# What makes a binder suit this bacterial domain?

Target: a bacterial protein of the glyoxalase/bleomycin resistance protein/dioxygenase family, MVTKLSHVCIYVLDQDSAKEFYVDKLGFKVNTDAEYGEGFRWLTVTPPEQPDLEISLMAIKPGMALDEEAAAAMRTLVQKGHFGVGAMESPDIRKTYEELKAKGVKFRSEPEEQFYGIEAVLQDDSGNWFSLCQRAEVTVA
Starting binder: SLRELFEREMKEVLPLLENKEKMKKLMEDFLKKVDFDDPRSAGAILFGRSFMNDVKREAKRRGIR

This is the structural model for those sequences.
Amino acid sequence: MVTKLSHVCIYVLDQDSAKEFYVDKLGFKVNTDAEYGEGFRWLTVTPPEQPDLEISLMAIKPGMALDEEAAAAMRTLVQKGHFGVGAMESPDIRKTYEELKAKGVKFRSEPEEQFYGIEAVLQDDSGNWFSLCQRAEVTVA
Amino acid sequence: SLRELFEREMKEVLPLLENKEKMKKLMEDFLKKVDFDDPRSAGAILFGRSFMNDVKREAKRRGIR
């Protein structure tokens, strides 16, 4: 029985810049930041409300995880803004939007009301896109 | 198509919702604006489907069909 998704990767262009984005701008917490041999940096962060979820911020470069061709393809997709990564939530997206804009976070649009909630799309420092949503309450008549 | 699936589910879900007039407008606006072929729409598709499923689940829990 599989019970958890405990670790995921987000591929990034520069781990120092990504750390600033996810920690200082988004408010995630550093879980691990350690260097190992051959220039490998183990950098993980966790969302404040999901302490059991480790997100590895993985450098896009050839190595154990990516060969040269795979690394080049992934870098192209990320830099062109064609790589979708996932979805995030905020309890007060209009406030979160203003805070993140003040920190220089790029948004595709301002928050807009949808039938499922209030949503905006943001971009990390590498070009990865995320939906950010304040989910609507489900109210059945 | 994904558009057709959304349209069908929206027709099923809308009568179950409390604020039908507002929700109908929001659903119509979504269908006008969404680009189902843009990968940056994945979150909208995910949250939209999740919301509609949650409505159906809540209606079933309360015995409303």
């Amino acid at each position: 029985m599989v019970t958890k998704l405990s670790h995921v990767c987000i591929y990034v262009l520069d781990q120092d810049s990504a750390k600033e984005f996810y920690v200082d701008k988004l408010g995630f917490k550093v879980n691990t930041d350690a260097e190992y041999g051959e220039g490998f940096r183990w950098l993980t962060v966790t969302p404040p409300e999901q302490p059991d979820l480790e997100i590895s911020l993985m450098a896009i470069k050839p190595g154990m995880a990516l060969d040269e061709e795979a690394a080049a393809a992934m870098r192209t997709l990320v830099q062109k803004g064609h790589f979708g990564v996932g979805a995030m939530e905020s309890p007060d997206i209009r406030k979160t939007y203003e805070e993140l804009k003040a920190k220089g976070v790029k948004f595709r649009s301002e928050p807009e009301e949808q039938f499922y909630g209030i949503e905006a799309v943001l971009q990390d420092d590498s070009g990865n896109w995320f939906s950010l949503c304040q989910r609507a309450e489900v109210t059945v008549a | 198509s994904l558009r057709e699936l959304f349209e069908r589910e929206m027709k099923e879900v809308l009568p179950l919702l409390e604020n039908k007039e507002k929700m109908k407008k929001l659903m119509e606006d979504f269908l006008k604006k969404v680009d189902f072929d843009d990968p940056r729409s994945a979150g909208a598709i995910l949250f939209g489907r999740s919301f509609m499923n949650d409505v159906k689940r809540e209606a079933k829990r309360r015995g409303i069909r």

Every structure and every verdict below is a product of computation, not of laboratory measurement.

## 1. Glu18→Lys, Phe47→Leu, Ile64→Leu

What happens when the binder's loop residue Glu18, paired backbone to backbone with the target's Thr139, becomes Lys, while helix 3's Phe47 and the loop's Ile64 both become Leu? Phe47 lies against the target's Ala87, Glu89, Tyr116, Cys133 and Arg135; Ile64 only grazes Val140 and Ala141.

Prediction: the design comes out behind the starting binder, which remains the template. Lys18 keeps its backbone pairing and Leu64 gains contact with Val140, but Leu47 reaches only Tyr116 and Cys133. The smaller side chain probably fills less of that surface, though the trial does not isolate it.

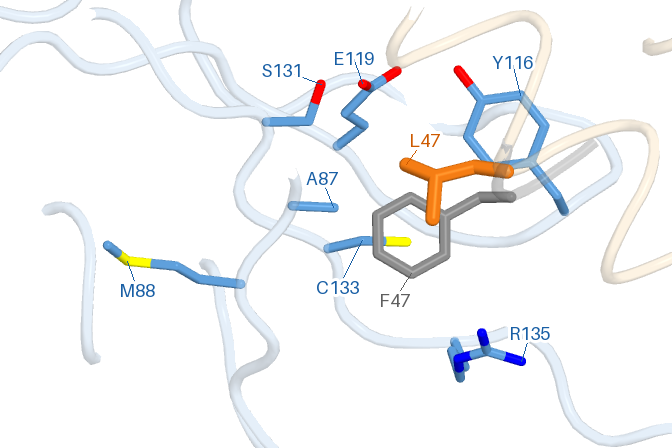
Close-up of Phe47→Leu, with the old side chain gray, the new one orange and the target's residues, including Tyr116 and Cys133, blue. Only one of the repeated predictions is pictured each time, with dashes for its possible hydrogen bonds; the description keeps to bonds found in a majority of the models.

## 2. Phe6→Trp, Met23→Glu, Met27→Leu, Ala59→Leu

Phe6 in helix 1 and Met23 and Met27 in helix 2 all rest on the target's Phe115, and Ala59 in helix 3 grazes Val140. Can that cluster accept Trp6, Glu23, Leu27 and Leu59?

Prediction: this set is expected to hurt badly, and the template stands. The model cannot settle on a way to dock the binder, so there are no new contacts to read. One plausible culprit is Glu23, which puts a charge beside a nonpolar ring.

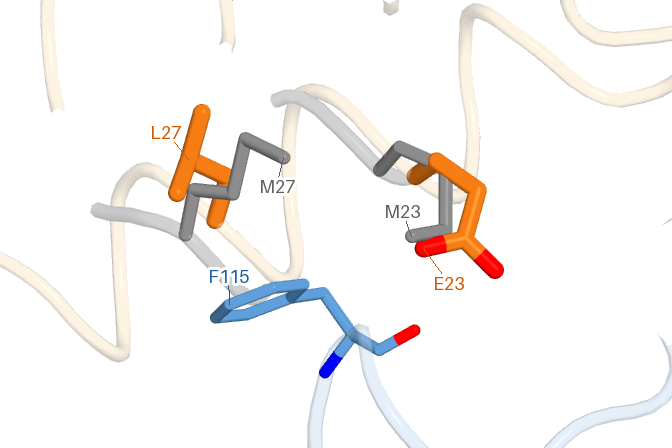
Close-up of Met23→Glu and Met27→Leu near the target's Phe115.

## 3. Leu17→Gln, Leu26→Met, Arg40→Asp

Arg40, in helix 3, touches the target's Trp129 but sits near Arg108, a like charge. Would Asp40 be better there, alongside Gln17 in a loop that skims Thr139 and Ala141, and Met26 in helix 2, where Leu26 meets Glu113, Gln114 and Phe115?

Prediction: affinity is far lower, and the template is kept. Swapping the charge looks sensible on paper, yet no dependable docked arrangement emerges, so the contacts cannot say which replacement is to blame.

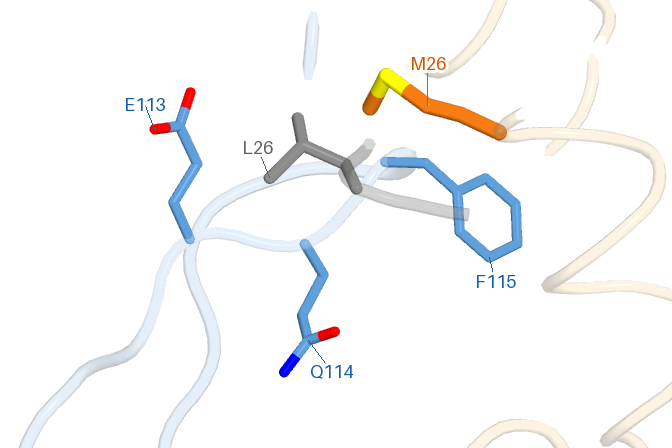
Close-up of Leu26→Met, the variant laid onto the earlier design's pose, with the target's Glu113, Gln114 and Phe115.

## 4. Lys22→Arg, Leu26→Trp, Phe30→Tyr, Phe47→His

Helix 2 offers Lys22, in a salt bridge with the target's Glu113, Leu26 on Glu113, Gln114 and Phe115, and Phe30 on Phe115 and Tyr116. What if these become Arg, Trp and Tyr, while Phe47, still on its broad patch around Tyr116 and Cys133, becomes His?

Prediction: the design is computed to be strongly unfavorable, so nothing carries over. The binder shifts on the target. Arg22 loses its partner, Trp26 keeps only Phe115, His47 keeps Tyr116 and Cys133, and Tyr30 gains a hydrogen bond to Gln114. Leu16's backbone bond to Ala141 also disappears. The bulkier Trp26 may force the shift, but that is a guess.

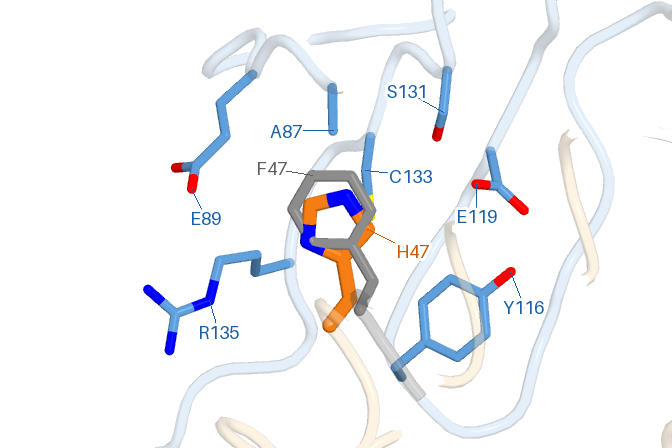
Close-up of Phe47→His among target residues including Tyr116 and Cys133.

## 5. Leu16→Trp, Lys20→Phe, Phe47→Met, Met52→Trp

Leu16, ending helix 1, bonds backbone to backbone with the target's Ala141, and Lys20 in helix 2 grazes the same residue. Helix 3 supplies Phe47, on its usual patch, and Met52, on Phe115. Do Trp16, Phe20, Met47 and Trp52 improve matters?

Prediction: they come out far behind, and the template is unchanged. Trp16 keeps the backbone bond, Trp52 keeps Phe115 and Met47 loses only Glu89. Phe20 touches nothing steadily, and Ala44's backbone bond to Glu119 is lost. These changes do not fully explain so large a drop.

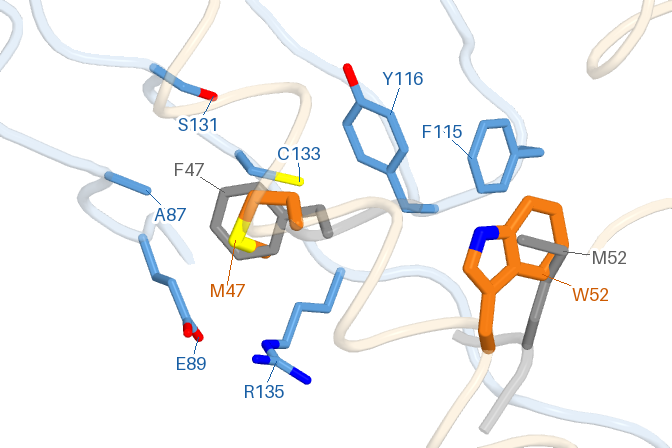
Close-up of Phe47→Met and Met52→Trp, with target residues including Phe115, Tyr116 and Cys133.

## 6. Phe6→Ile, Leu26→Thr, Asp38→Ala, Arg40→Ala

The loop's Asp38 forms a salt bridge with the target's Arg108, beside the like-charged Arg40. What is the cost of making both Ala, with Phe6→Ile and Leu26→Thr at the Phe115 surface?

Prediction: affinity is much lower, and the template holds. Ile6 and Ala38 have no steady contact, Ala40 just brushes Trp129, and Thr26 retains Gln114 and Phe115 but not Glu113. Losing the opposite charge at 38 is a likely contributor.

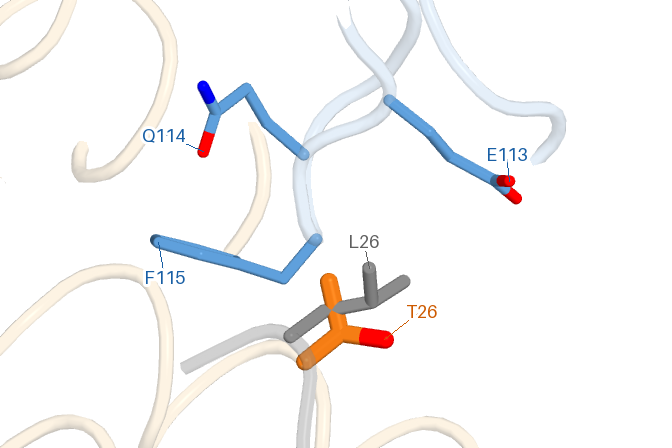
Close-up of Leu26→Thr with the target's Glu113, Gln114 and Phe115.

## 7. Ala44→Ser, Ile64→Leu, Arg65→Ile

Ala44, in helix 3, makes a backbone hydrogen bond to the target's Glu119. Ile64 grazes Val140 and Ala141, and the final residue, Arg65, touches nothing steadily. Is there anything to gain from Ser44, Leu64 and Ile65?

Prediction: yes, this design comes out ahead, and all three replacements enter the template. Ser44 now bonds to Glu119 through its side chain, while positions 64 and 65 behave as before. Phe47 gains Ser131, and Phe6 loses Phe115. A small polar side chain plausibly suits Glu119, though the three changes arrive together.

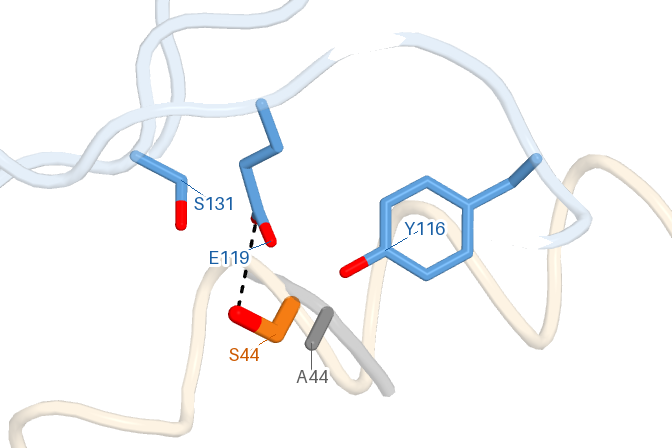
Close-up of Ala44→Ser with the target's Tyr116, Glu119 and Ser131.

## 8. Asp38→Glu, Arg40→Leu, Asp54→Gln

In the new template Asp38 only skims the target's Arg108, Arg40 still sits near that residue and on Trp129, and helix 3's Asp54 forms a salt bridge with Arg135. Can Glu38, Leu40 and Gln54 do as well?

Prediction: the trio is expected to hurt, so the template stays. Glu38 and Leu40 lose steady contact, and Gln54 touches Val138 instead of pairing with Arg135. Gln carries no charge, so the lost salt bridge is a reasonable suspect.

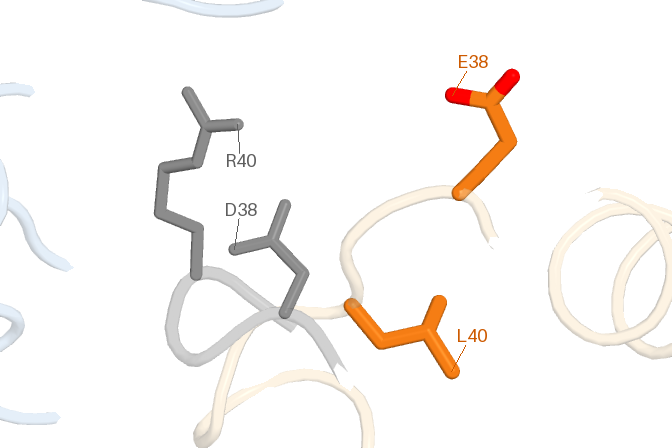
Close-up of Asp38→Glu and Arg40→Leu, the old binder laid onto the new pose, with no target residue close enough to be drawn.

## 9. Leu26→Phe, Gly43→Tyr, Val55→Ser, Glu58→Ile

Gly43 in helix 3 lightly touches the target's Gly86, Ala87, Glu119 and Ser131. Does a large Tyr there help, joined by Phe26, by Ser55 where Val55 grazes Val138 and Val140, and by Ile58 where Glu58 meets Val140?

Prediction: the design is computed to be very unfavorable, and the template survives. Yet Tyr43 gains hydrogen bonds to the backbone of Val85 and Gly86, and Ile58 adds Val138. Phe26 loses Gln114, Ser55 still only grazes, and Lys22's salt bridge to Glu113 breaks. Tyr43's bulk may disturb the fit elsewhere; more contacts are not automatically better.

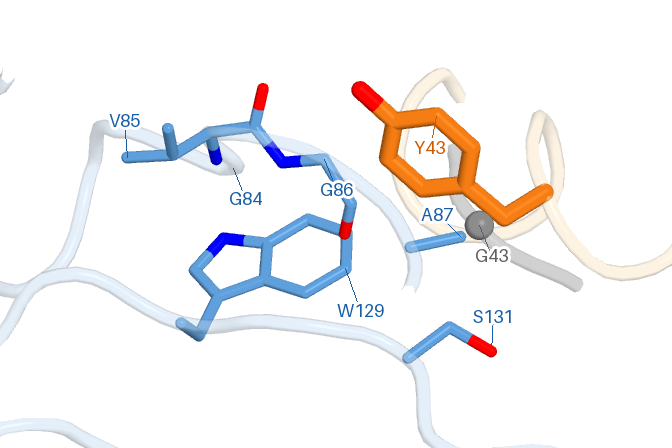
Close-up of Gly43→Tyr with target residues including Val85, Gly86 and Trp129.

## 10. Leu16→Met, Glu18→Gln, Pro39→Thr

Leu16 holds the target's Ala141 by backbone, Glu18 touches Thr139 and Ala141, and Pro39, starting helix 3, rests on His82. Would Met16, Gln18 and Thr39 matter?

Prediction: hardly at all; the design ties with the template, which is retained without these changes. Met16 keeps its backbone bond, Gln18 adds hydrogen bonds at Thr139 and Val140, and Thr39 trades His82 for a bond to Gly81's backbone. The contacts do not show why these additions bring no gain.

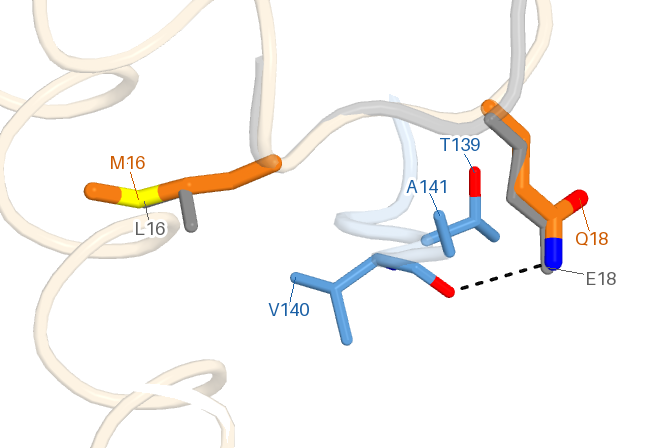
Close-up of Leu16→Met and Glu18→Gln with the target's Thr139, Val140 and Ala141.

## 11. Leu26→Val, Pro39→Leu, Phe51→Ile

Phe51, in helix 3, lies against the target's Phe115, Tyr116, Ala136 and Val138. Can Ile51 replace that ring, with Val26 on the Phe115 side and Leu39 near His82?

Prediction: affinity falls steeply, and the template remains. The docked arrangement is too uncertain to interpret. Losing an aromatic ring among the target's aromatics may matter, but Val26 and Leu39 are equally open to suspicion.

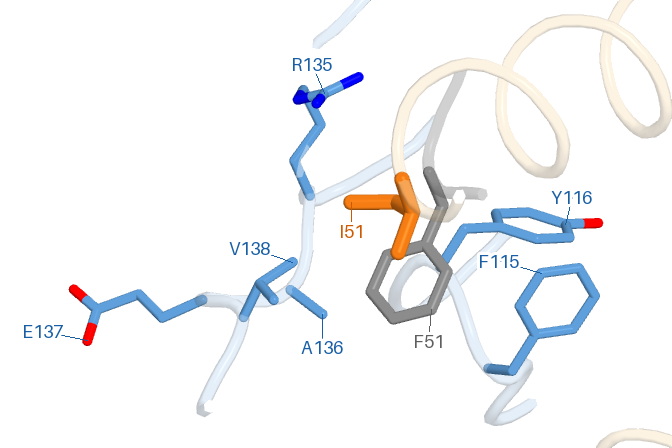
Close-up of Phe51→Ile with target residues including Phe115, Tyr116 and Val138.

## 12. Leu16→Ala, Phe30→Tyr, Phe47→Trp

If Phe47 covers its patch well, does Trp47 cover it better? Here it is tried with Ala16, at the backbone bond to the target's Ala141, and Tyr30, on Phe115 and Tyr116.

Prediction: the design comes out behind, leaving the template as it was. Ala16 and Tyr30 preserve their contacts, and Trp47 gains Glu119 and a hydrogen bond to Ser131. However, Ser44 loses its bond to Glu119, perhaps because the larger ring crowds it.

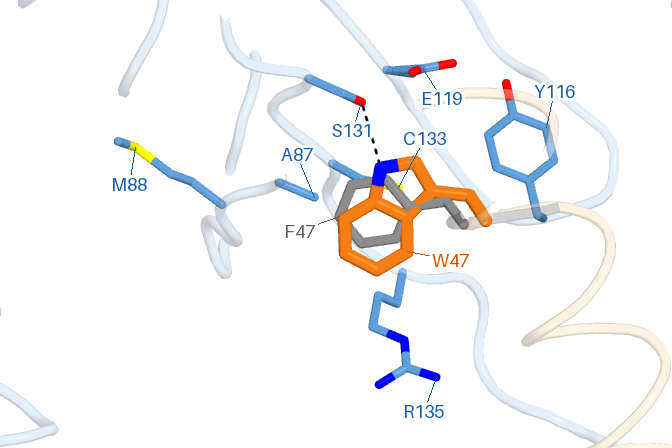
Close-up of Phe47→Trp with target residues including Tyr116, Glu119 and Ser131.

## 13. Met10→Ser, Met27→Gln, Arg40→Ser, Arg62→Met

Met10 in helix 1 and Met27 in helix 2 both cover the target's Phe115, while helix 3's Arg62 bonds to Val140's backbone. How do Ser10, Gln27 and Met62 fare, together with Ser40 in place of Arg40 by Arg108 and Trp129?

Prediction: affinity is lower, and the template persists. Ser40 does form hydrogen bonds to Arg108, and Gln27 still touches Phe115. But Ser10 loses contact, and Met62 keeps Val140 without the hydrogen bond. Ser10 is probably too small and polar for the Phe115 surface.

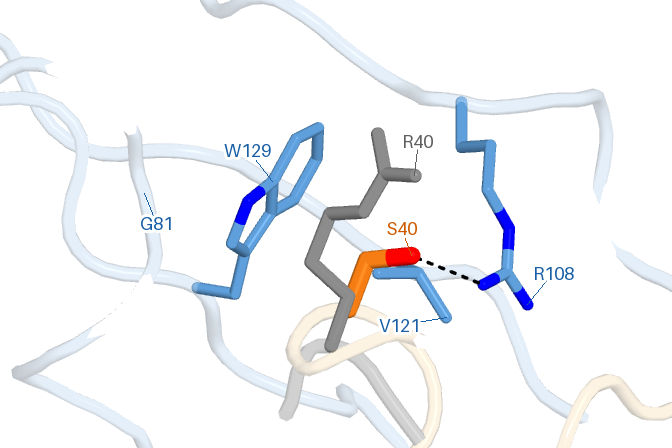
Close-up of Arg40→Ser with target residues including Arg108 and Trp129.

## 14. Lys22→Arg, Arg40→Ala, Phe47→Leu, Phe51→Tyr

Several familiar positions return: Lys22 bridging to the target's Glu113, Arg40 beside Arg108, Phe47 on the Tyr116 and Cys133 patch, and Phe51 between Phe115 and Val138. Do Arg22, Ala40, Leu47 and Tyr51 work as a group?

Prediction: they are expected to help, and all four join the template. Arg22 keeps the salt bridge, Ala40 touches Arg108 and Trp129, Leu47 holds Ala87, Tyr116 and Cys133, and Tyr51 gives up only Ala136. Removing Arg40's like charge may contribute, although earlier sets that also removed it fell short.

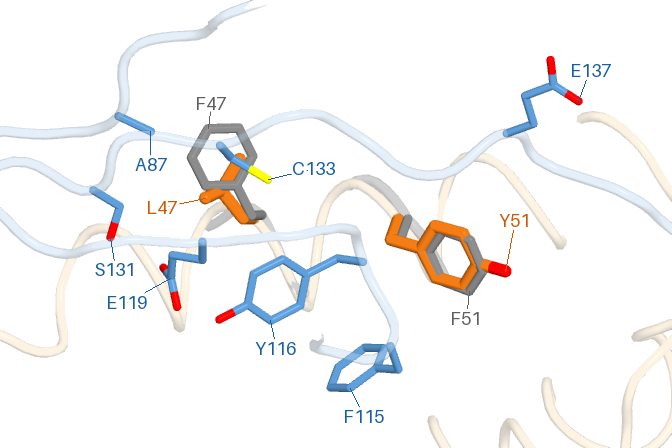
Close-up of Phe47→Leu and Phe51→Tyr with target residues including Phe115, Tyr116 and Cys133.

## 15. Met10→Phe, Glu18→Lys, Asn53→Ala

Met10 covers the target's Phe115, Glu18 pairs by backbone with Thr139, and Asn53 in helix 3 has no steady contact. What do Phe10, Lys18 and Ala53 bring?

Prediction: the set is computed to be favorable, and the template takes in all three. Phe10 stays on Phe115, Lys18 keeps its contacts, and Ala53 still touches nothing. Ser44 gains a hydrogen bond to Tyr116, while Met52 lets go of Phe115. An aromatic ring at 10 plausibly suits Phe115, but its share is not isolated.

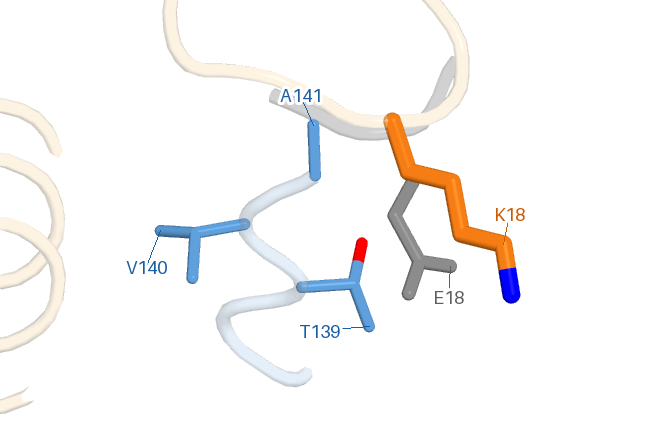
Close-up of Glu18→Lys with the target's Thr139, Val140 and Ala141.

## 16. Tyr51→Met, Val55→Gly, Leu64→Glu

Tyr51 touches the target's Phe115, Tyr116 and Val138; Val55 also meets Val138, and Leu64 covers Val140. Can Met51, Gly55 and Glu64 hold this side?

Prediction: the design falls far behind, and the template is untouched. Met51 loses Val138, Gly55 and Glu64 merely graze their neighbors, and Glu58 drops Val138 too. A new bond from Ser50 to Arg135 does not compensate. Thinning the nonpolar cover over the valines is the likely problem.

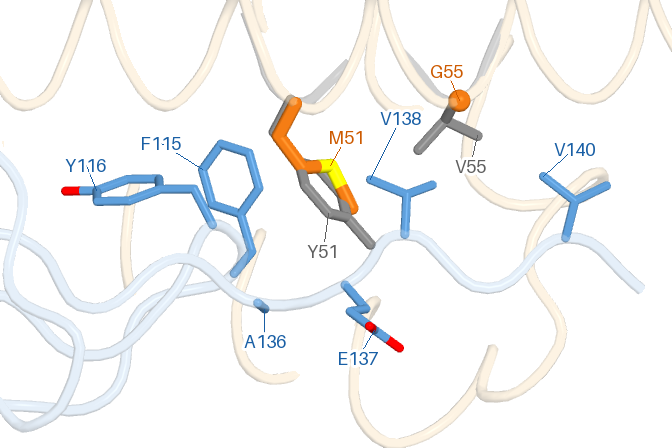
Close-up of Tyr51→Met and Val55→Gly with target residues including Phe115, Tyr116 and Val138.

## What this target wants from a binder

The best design overall is the one from trial 15, predicted to be far better than the starting binder. Whether it truly binds is unknown.

Final binder: SLRELFEREFKEVLPLLKNKERMKKLMEDFLKKVDFDDPASAGSILLGRSYMADVKREAKRRGLI

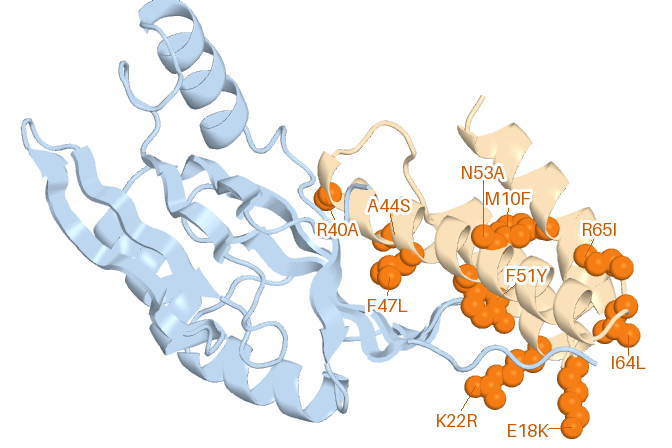
The whole final complex, target pale blue and binder pale orange, with the side chains that differ from the start shown as orange spheres.

The predictions favor a broad nonpolar cover over the target's Phe115, built from Phe10, Met23, Leu26, Met27, Phe30 and Tyr51. Every set that changes Leu26 falls far behind, though never alone, so leaving it in place is the cautious choice. Polar or charged replacements at 10 and 23 also appear only in losing sets.

Nearby, Leu47 meets Ala87, Tyr116 and Cys133. Leu at 47 appears in both a losing and a winning set, so its value seems to depend on its companions. Ser44 suits a small polar role beside Tyr116 and Glu119.

Opposite charges are worth keeping: Arg22 with Glu113, Lys33 with Glu112, Asp38 with Arg108, and Asp54 with Arg135. Near Arg108, Ala40 belongs to the best design, but the case against Arg40 remains unproven.

Along the target's Val138 and Val140, the predictions favor nonpolar Val55 and Leu64, with Arg62 bonding to the backbone. Leu16 and Lys18 contribute backbone bonds to Ala141 and Thr139, and several side chains at those positions preserve them.

What should be avoided? Most clearly, sets that strip nonpolar cover from Phe115 or the valines, break salt bridges, or force bulk into Gly43's place. Since replacements were always tried together, these are leads to test one at a time.